# Redesigning a minibinder for NarJ, swap by swap

Our target was NarJ, the probable nitrate reductase molybdenum cofactor assembly chaperone of Bacillus subtilis.

Target sequence: MNTTDRQITFSALSCLLSYPDEEWRAELPDWKALIQEIGNRQIREKLLHFFETSASYSPEALIEHYVYTFDFGKKTNMYVTYFNSGEQRERGIELLHLKNTYEQSGFLPTEKELPDYLPLMLEFAAAAEIEAARSVFEKYLSNVRELASRLEKNDSIYAELLHVLLAALENIGVRESVEGAVQA

Starting binder sequence: MPLPDVDGEPEILRRSPDGKWIEFGLEVEDKDGNPVLITARISDGSEETSRELFRALARRAARRIWAQ

Structure prediction before any mutation:
Amino acid sequence: MNTTDRQITFSALSCLLSYPDEEWRAELPDWKALIQEIGNRQIREKLLHFFETSASYSPEALIEHYVYTFDFGKKTNMYVTYFNSGEQRERGIELLHLKNTYEQSGFLPTEKELPDYLPLMLEFAAAAEIEAARSVFEKYLSNVRELASRLEKNDSIYAELLHVLLAALENIGVRESVEGAVQA
Amino acid sequence: MPLPDVDGEPEILRRSPDGKWIEFGLEVEDKDGNPVLITARISDGSEETSRELFRALARRAARRIWAQ
């Protein structure tokens, strides 16, 4: 996929995976127009389908689905390092590493934002050079796959967005970590 | 009450010599009234598509800055 497709795809995913408040809803026409510019047919069509699926929910029902999925589900939350480590110290090291990666590319999250929040990672990946975008996700590809699998099991409409993310990561050359295979 | 104004026109700050990207900028205020310049490089699109993508990204960044 070309750079324009990557930037639109990751930016749209960042938005669509965010809390579906009134501003989120007001932005949907702009995102739909941008998604039409994606050259990759499979990614474009899946993203457009999410608009149809989400439109079948009332605003209140969509918010309830989001909160139930991501705020109450420990195995389906938006903080990708949560799945790797049970201890705060180890997660702190991973968070610091992500923060350093962002800062090396000139991306400065706010003090209230944790660097492993998936919409923030996607916002970074949309804005950064392709190598930096790869590096943010390369350690967490299995976490993204696990999140997608759990969303499917729960029949969440958000599973489709995680499948788009997985396809986009594969298209830019993000591969599963060799570290996990070697360090047994 | 007021959200930062992101309906202003993004400025083109520079274009890459090889035509591969455009750097846009948009000045907004944080919650304390301090000026903040949002910038991003957008690659390989029509200028119109690139401007609209930057505007969408800038809107999200401005909301994060305001919420601090």

Every structure and binding outcome here was predicted by computer rather than measured.

## 1. A56L

We began in the binder's helix with A56L. The starting design, our first baseline, could not be placed reliably on the target, so A56 had no known partners. Predicted affinity came back flat. The leucine did settle against target D30, W31 and L34, but those contacts brought no gain, and we kept alanine.

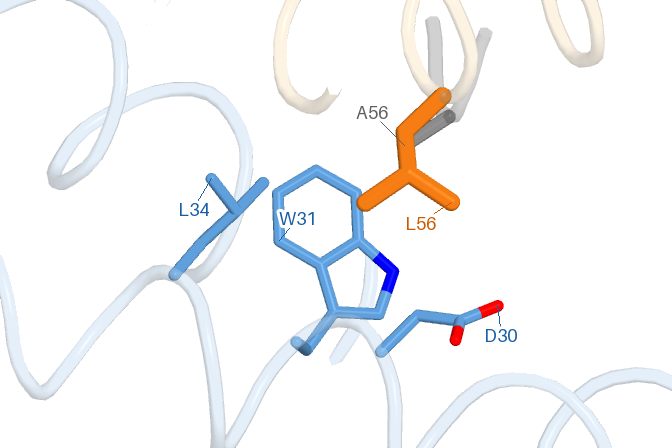
A56L is shown with the old side chain in gray, the new one in orange, and target residues D30, W31 and L34 in blue. In every panel, a dashed line is a polar contact in that particular model; the text follows the consensus of the predictions, so the two can differ.

## 2. D32N

D32N removed a negative charge from a binder loop, again with no known partners. This variant was predicted to engage the target about as tightly as the baseline. Its placement stayed uncertain, and the swap was dropped.

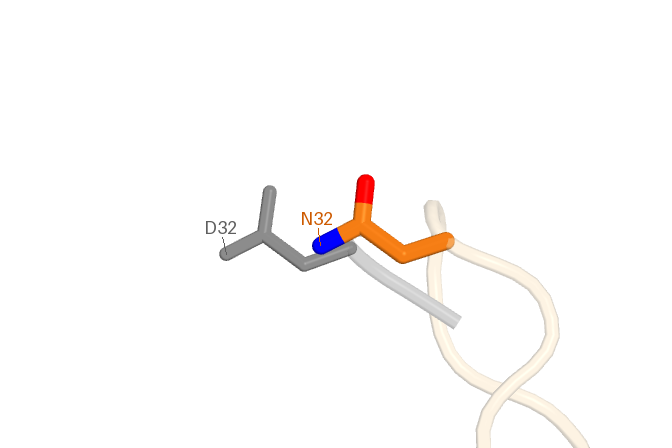
D32N is shown with no target residue near enough to draw.

## 3. T49N+L53V+A61N

T49N+L53V+A61N changed three helix residues whose contacts were unknown. The result was a weaker predicted binder, and we set it aside. There was still no trustworthy complex to inspect, though asparagine and valine are both poor helix formers, which may have contributed.

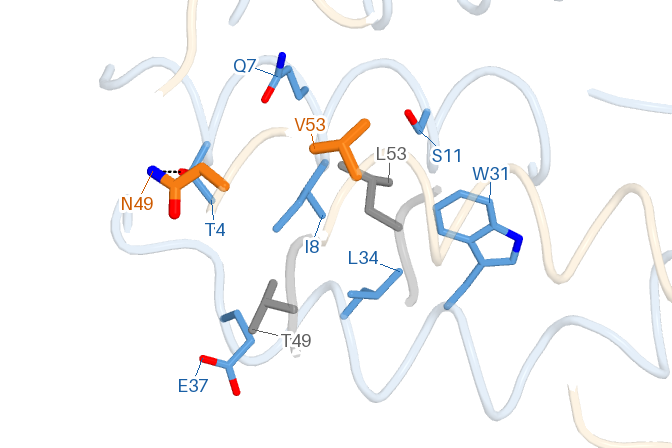
L53V and T49N are shown with target T4, Q7, I8, S11, W31, L34 and E37.

## 4. R63D

R63D reversed a charge late in the helix, where no contacts could yet be assigned. Predicted engagement faded, so arginine stayed. With neither design reliably docked, the contacts could not tell us why.

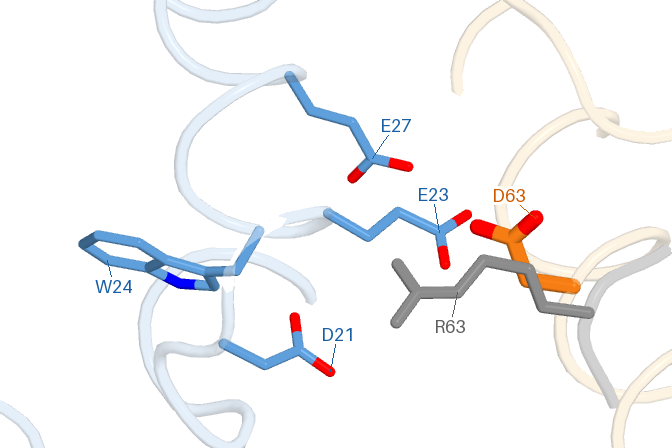
R63D is shown with target D21, E23, W24 and E27.

## 5. R64K

Next door, R64K exchanged one positive side chain, its partners unknown, for another. For predicted binding, the swap was beneficial, and it became the baseline. The binder now had a defined placement, with K64 forming salt bridges to target E113 and E123. A positive charge suits that acidic pair, but this did not explain why lysine beat arginine.

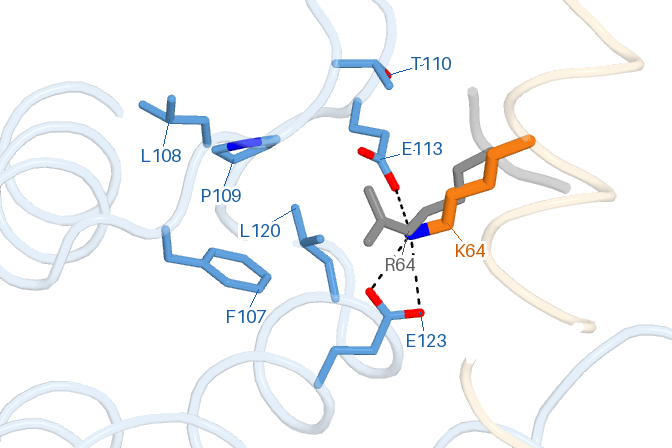
R64K is shown with target residues including T110, E113, L120 and E123.

## 6. T49W+E52W+K64R

T49W+E52W+K64R put two tryptophans into the helix and restored the arginine. Binder T49 had rested on target E37, binder E52 had grazed target L34, and K64 had held its salt bridges. Predicted affinity went sharply up, giving us a new baseline.

The binder shifted. Its W49 hydrogen-bonded to target Q7 and lay against I8 and L34, while its W52 covered target W31 and L34. Binder R64 kept the salt bridges, and binder R41 gained a backbone hydrogen bond with target G106. Burying a hydrophobic patch under large rings was a plausible reason, but this variant could not assign credit to any one swap.

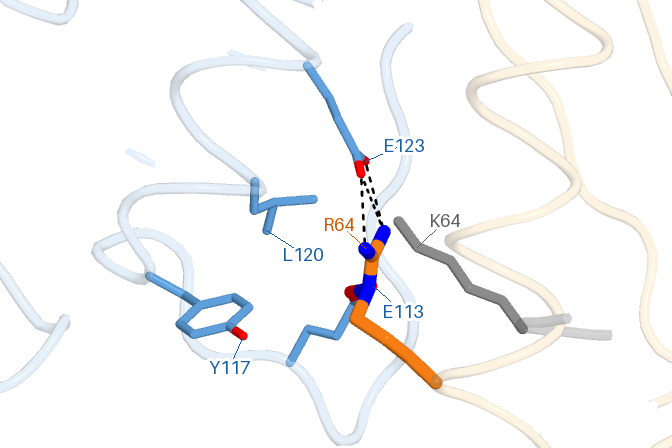
K64R is shown with target E113, Y117, L120 and E123.

## 7. L3E

L3E changed a loop leucine near the binder's N-terminus that had leaned on target E23. This variant was predicted to bind less tightly than the baseline, and leucine stayed. The new glutamate sat close to that same E23, so repulsion between like charges was a likely cause.

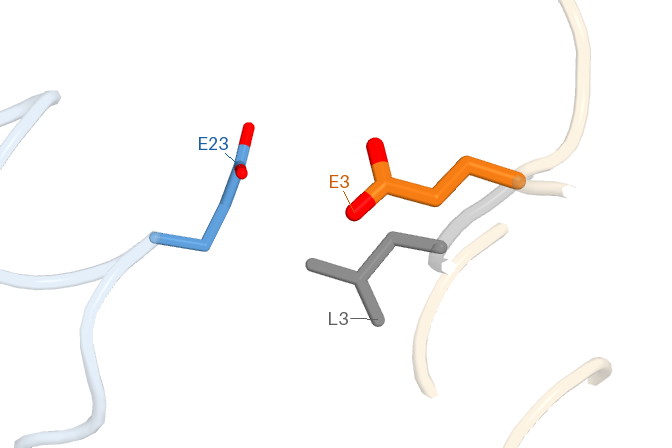
L3E is shown with target E23.

## 8. A56L

A56L came up again, now with the helix alanine resting on target W31. The variant was predicted to be about as effective a binder as the baseline. Leucine simply met the same W31, suggesting that the extra bulk had little to offer. We kept alanine.

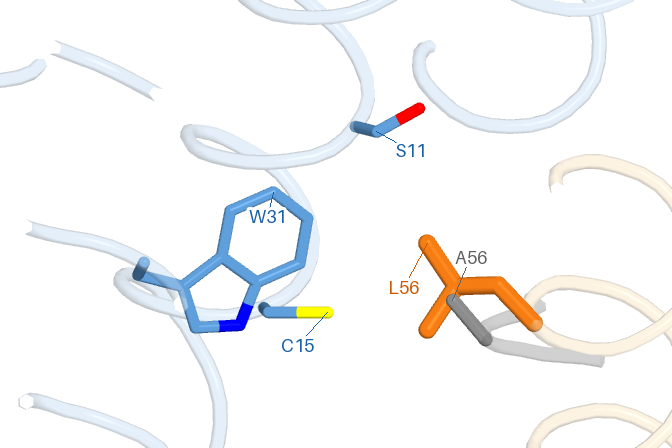
A56L is shown with target S11, C15 and W31.

## 9. S43Y

S43Y took us to the binder's third strand. The serine's backbone had hydrogen-bonded to target Q7 and A127, and the residue had touched A128 and E129. Predicted engagement intensified, and the swap joined the baseline. Tyrosine kept all of those contacts and also reached target S105, while binder R63 gained a salt bridge to target E23. The ring probably helped by covering surface that serine could not reach.

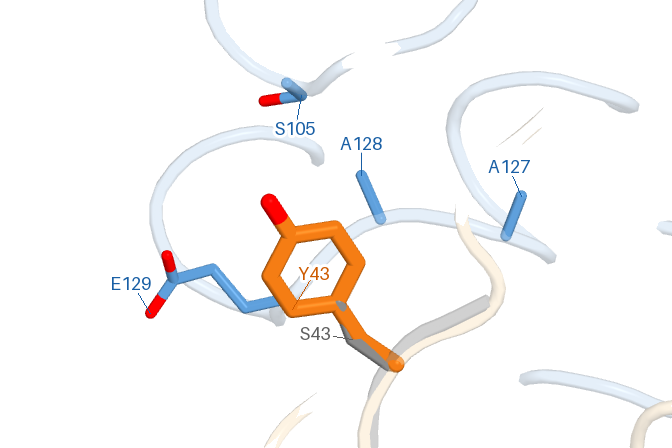
S43Y is shown with target S105, A127, A128 and E129.

## 10. R59A

R59A trimmed a helix arginine that had only brushed target E27. For predicted binding, it was inconsequential, and the baseline stood. Alanine made no lasting contact, so the arginine had presumably contributed little.

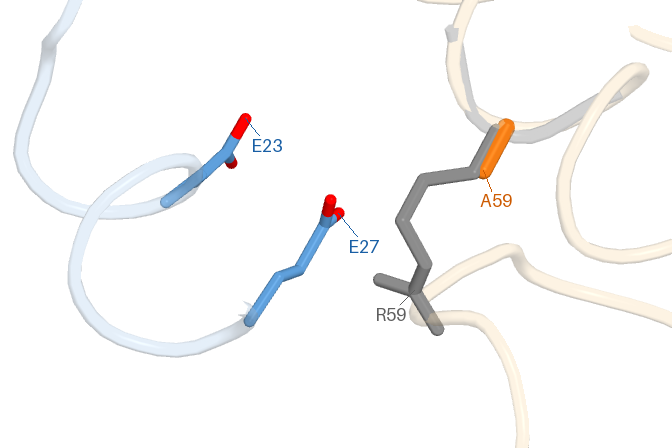
R59A is shown with target E23 and E27.

## 11. V6I+Y43S+W49T

V6I+Y43S+W49T altered a loop valine with no stable partner and undid two earlier swaps. Binder Y43 had reached target S105, and binder W49 had engaged target Q7, I8 and L34. Predicted affinity went steeply down, and we discarded the variant.

Binder I6 still found no partner. S43 kept the backbone bonds but lost target S105, and T49 merely skimmed target T4 and Q7. Losing the two rings was the likely cause, though their shares could not be separated here.

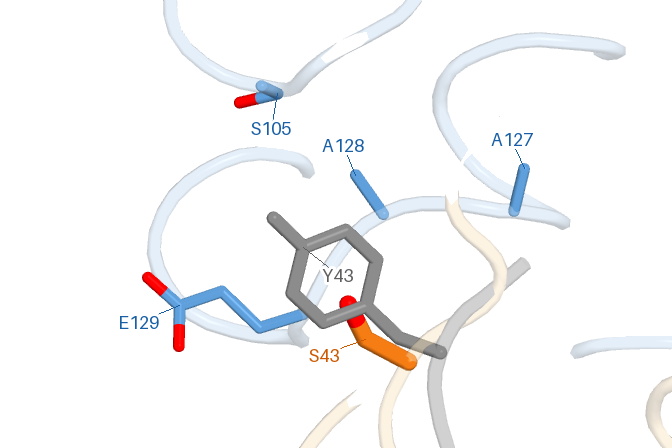
Y43S is shown with target S105, A127, A128 and E129.

## 12. Y43E

Y43E put an acid on the strand where tyrosine had lain against target S105, A128 and E129. This binder was predicted to hold the target far less tightly, so tyrosine stayed.

Notice that glutamate made attractive contacts: a salt bridge to target R6 and a hydrogen bond to T3. But it gave up S105 and A128, and the binder's neighboring R41 lost its backbone bond to target G106. A disturbed strand, plus a negative charge beside target E129, may have outweighed the gains.

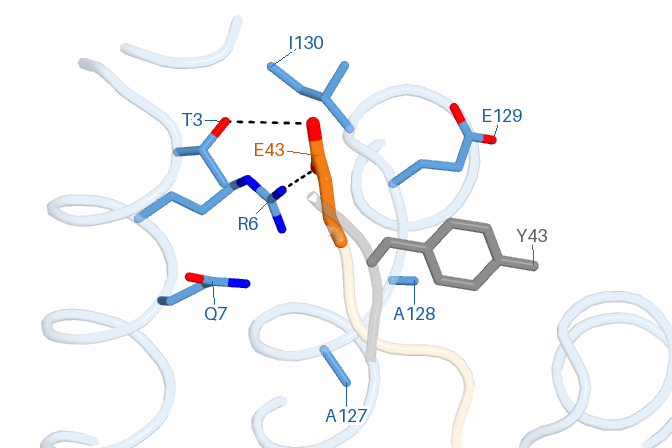
Y43E is shown with target residues including T3, R6, Q7 and E129.

## 13. W52A+R59K+R64K

Back in the helix came W52A+R59K+R64K. Binder W52 had covered target W31 and L34, R59 had grazed target E27, and R64 had bridged target E113 and E123 while touching Y117. This was a much weaker predicted binder, and it was dropped.

The binder moved on the target. Its A52 scarcely reached target L34, K59 paired with target D30, and K64 kept only target E123. No single swap could be blamed, but the once helpful R64K evidently did not guarantee a gain in different company.

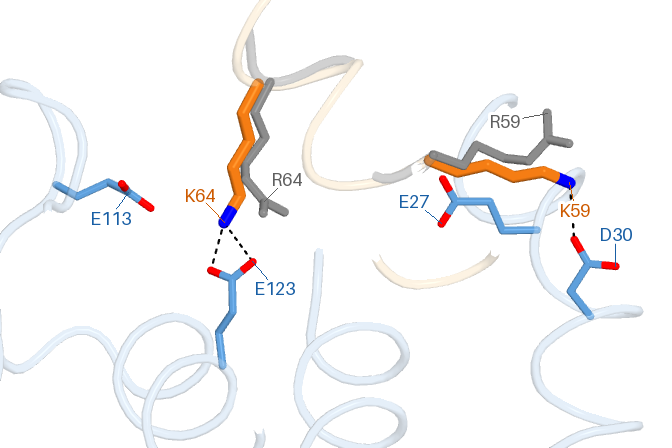
R64K and R59K are shown with target E27, D30, E113 and E123, with the old binder overlaid on the new placement.

## 14. G45A

G45A added a methyl group in the loop between strand and helix, where glycine had made no persistent contact. Predicted engagement strengthened, and we carried the swap forward. Alanine only brushed target Q7, hardly enough to explain the gain. Perhaps it helped by making the loop less flexible.

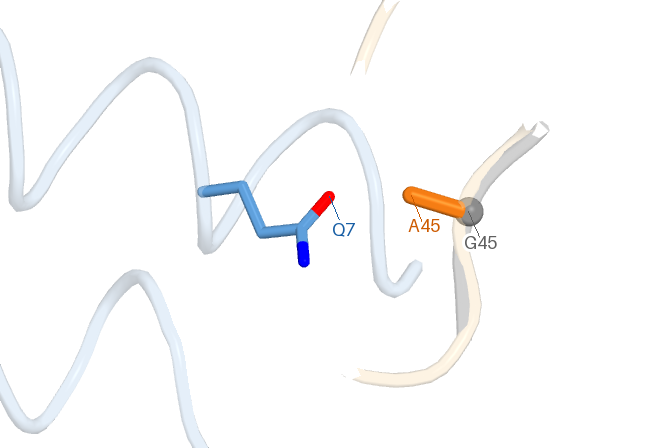
G45A is shown with target Q7.

## 15. W52K

W52K replaced the helix tryptophan lying over target W31 and L34. For predicted binding, it made little difference, and tryptophan stayed. Lysine had no lasting target contact, so the ring was apparently replaceable. A new salt bridge elsewhere, from binder D30 to target K112, may have compensated, as might a loose attraction between lysine and the acidic target surface.

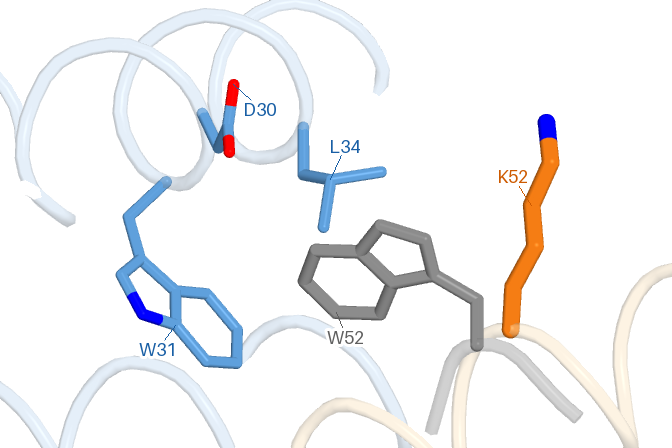
W52K is shown with target D30, W31 and L34.

## 16. W52A

W52A took the same ring away from target W31 and L34, leaving just a methyl group. Predicted affinity went down, and the baseline stood. Like lysine, alanine had no stable partner, so the lost ring contacts alone could not explain the difference. Possibly either hydrophobic cover or positive charge served here, and alanine offered neither.

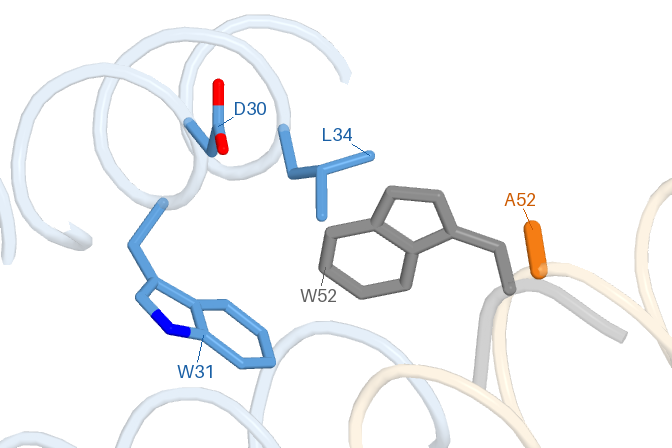
W52A is shown with target D30, W31 and L34.

## 17. W49T

W49T removed only the other helix tryptophan, which had hydrogen-bonded to target Q7 and nestled against Q7, I8 and L34. This binder was predicted to engage less tightly, so we kept W49. Threonine made only glancing contact with Q7, presumably being too short to span the patch. Here was direct support for W49 contributing in its own right.

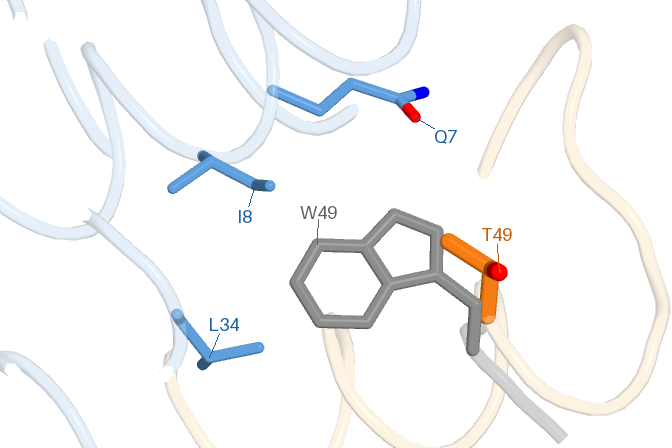
W49T is shown with target Q7, I8 and L34.

## 18. T49 revisited: W49T+L57I+R60M

W49T+L57I+R60M combined that swap with two others along the helix. Binder L57 had rested against target E123, while binder R60 had formed a salt bridge with it and touched target C15. The variant was a far weaker predicted binder and was discarded. It could no longer be docked reliably. Since W49T alone had cost less, L57, R60 or both probably mattered too.

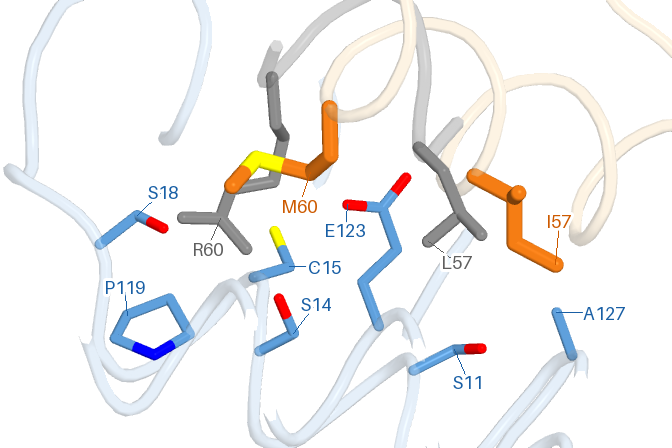
R60M and L57I are shown with target residues including S14, C15, S18 and E123.

## 19. Y43S

Y43S, on its own, removed the strand tyrosine that had touched target S105, A128 and E129 and hydrogen-bonded to the S105 backbone. Predicted engagement probably faded, though the call was uncertain, and tyrosine stayed. Serine preserved the backbone bonds to target Q7 and A127 but lost S105, consistent with the ring's reach being useful.

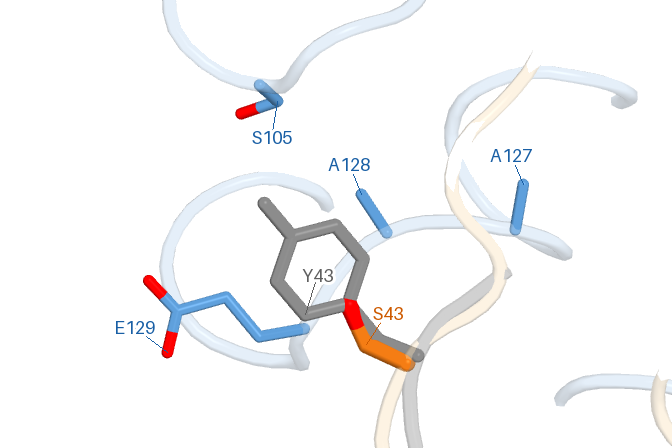
Y43S is shown with target S105, A127, A128 and E129.

## What the predictions favored

The best design came from variant 14. It carried S43Y+G45A+T49W+E52W and was predicted to bind far better than the starting design, with a confidently modelled interface.

Final binder sequence: MPLPDVDGEPEILRRSPDGKWIEFGLEVEDKDGNPVLITARIYDASEEWSRWLFRALARRAARRIWAQ

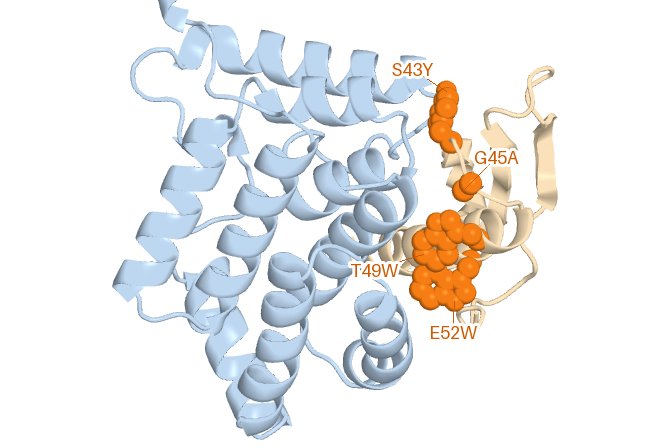
The final complex is shown with the target in pale blue, the binder in pale orange, and side chains that differ from the start as orange spheres.

So what did this target want? The predictions favored tryptophan at binder position 49, spanning target Q7, I8 and L34. At binder position 52, tryptophan covered target W31 and L34, although lysine did about as well. On the strand, they favored tyrosine at 43, reaching target S105, alongside backbone hydrogen bonds to target G106 and A127. In the following loop, alanine was preferred to glycine at 45.

Farther along the helix, positive side chains matched the target's acids: binder R60 met target E123, R63 met target D21 and E23, and R64 met target E113 and E123. Binder L57 also rested on target E123, though it and R60 were only tested together. Extra bulk at binder position 56 and the arginine at 59 made little difference.

The predictions argued against acids at binder positions 3, 43 and 63, against shrinking 49 to threonine or 52 to alanine, and against replacing L57 and R60 together, at least once W49 was gone.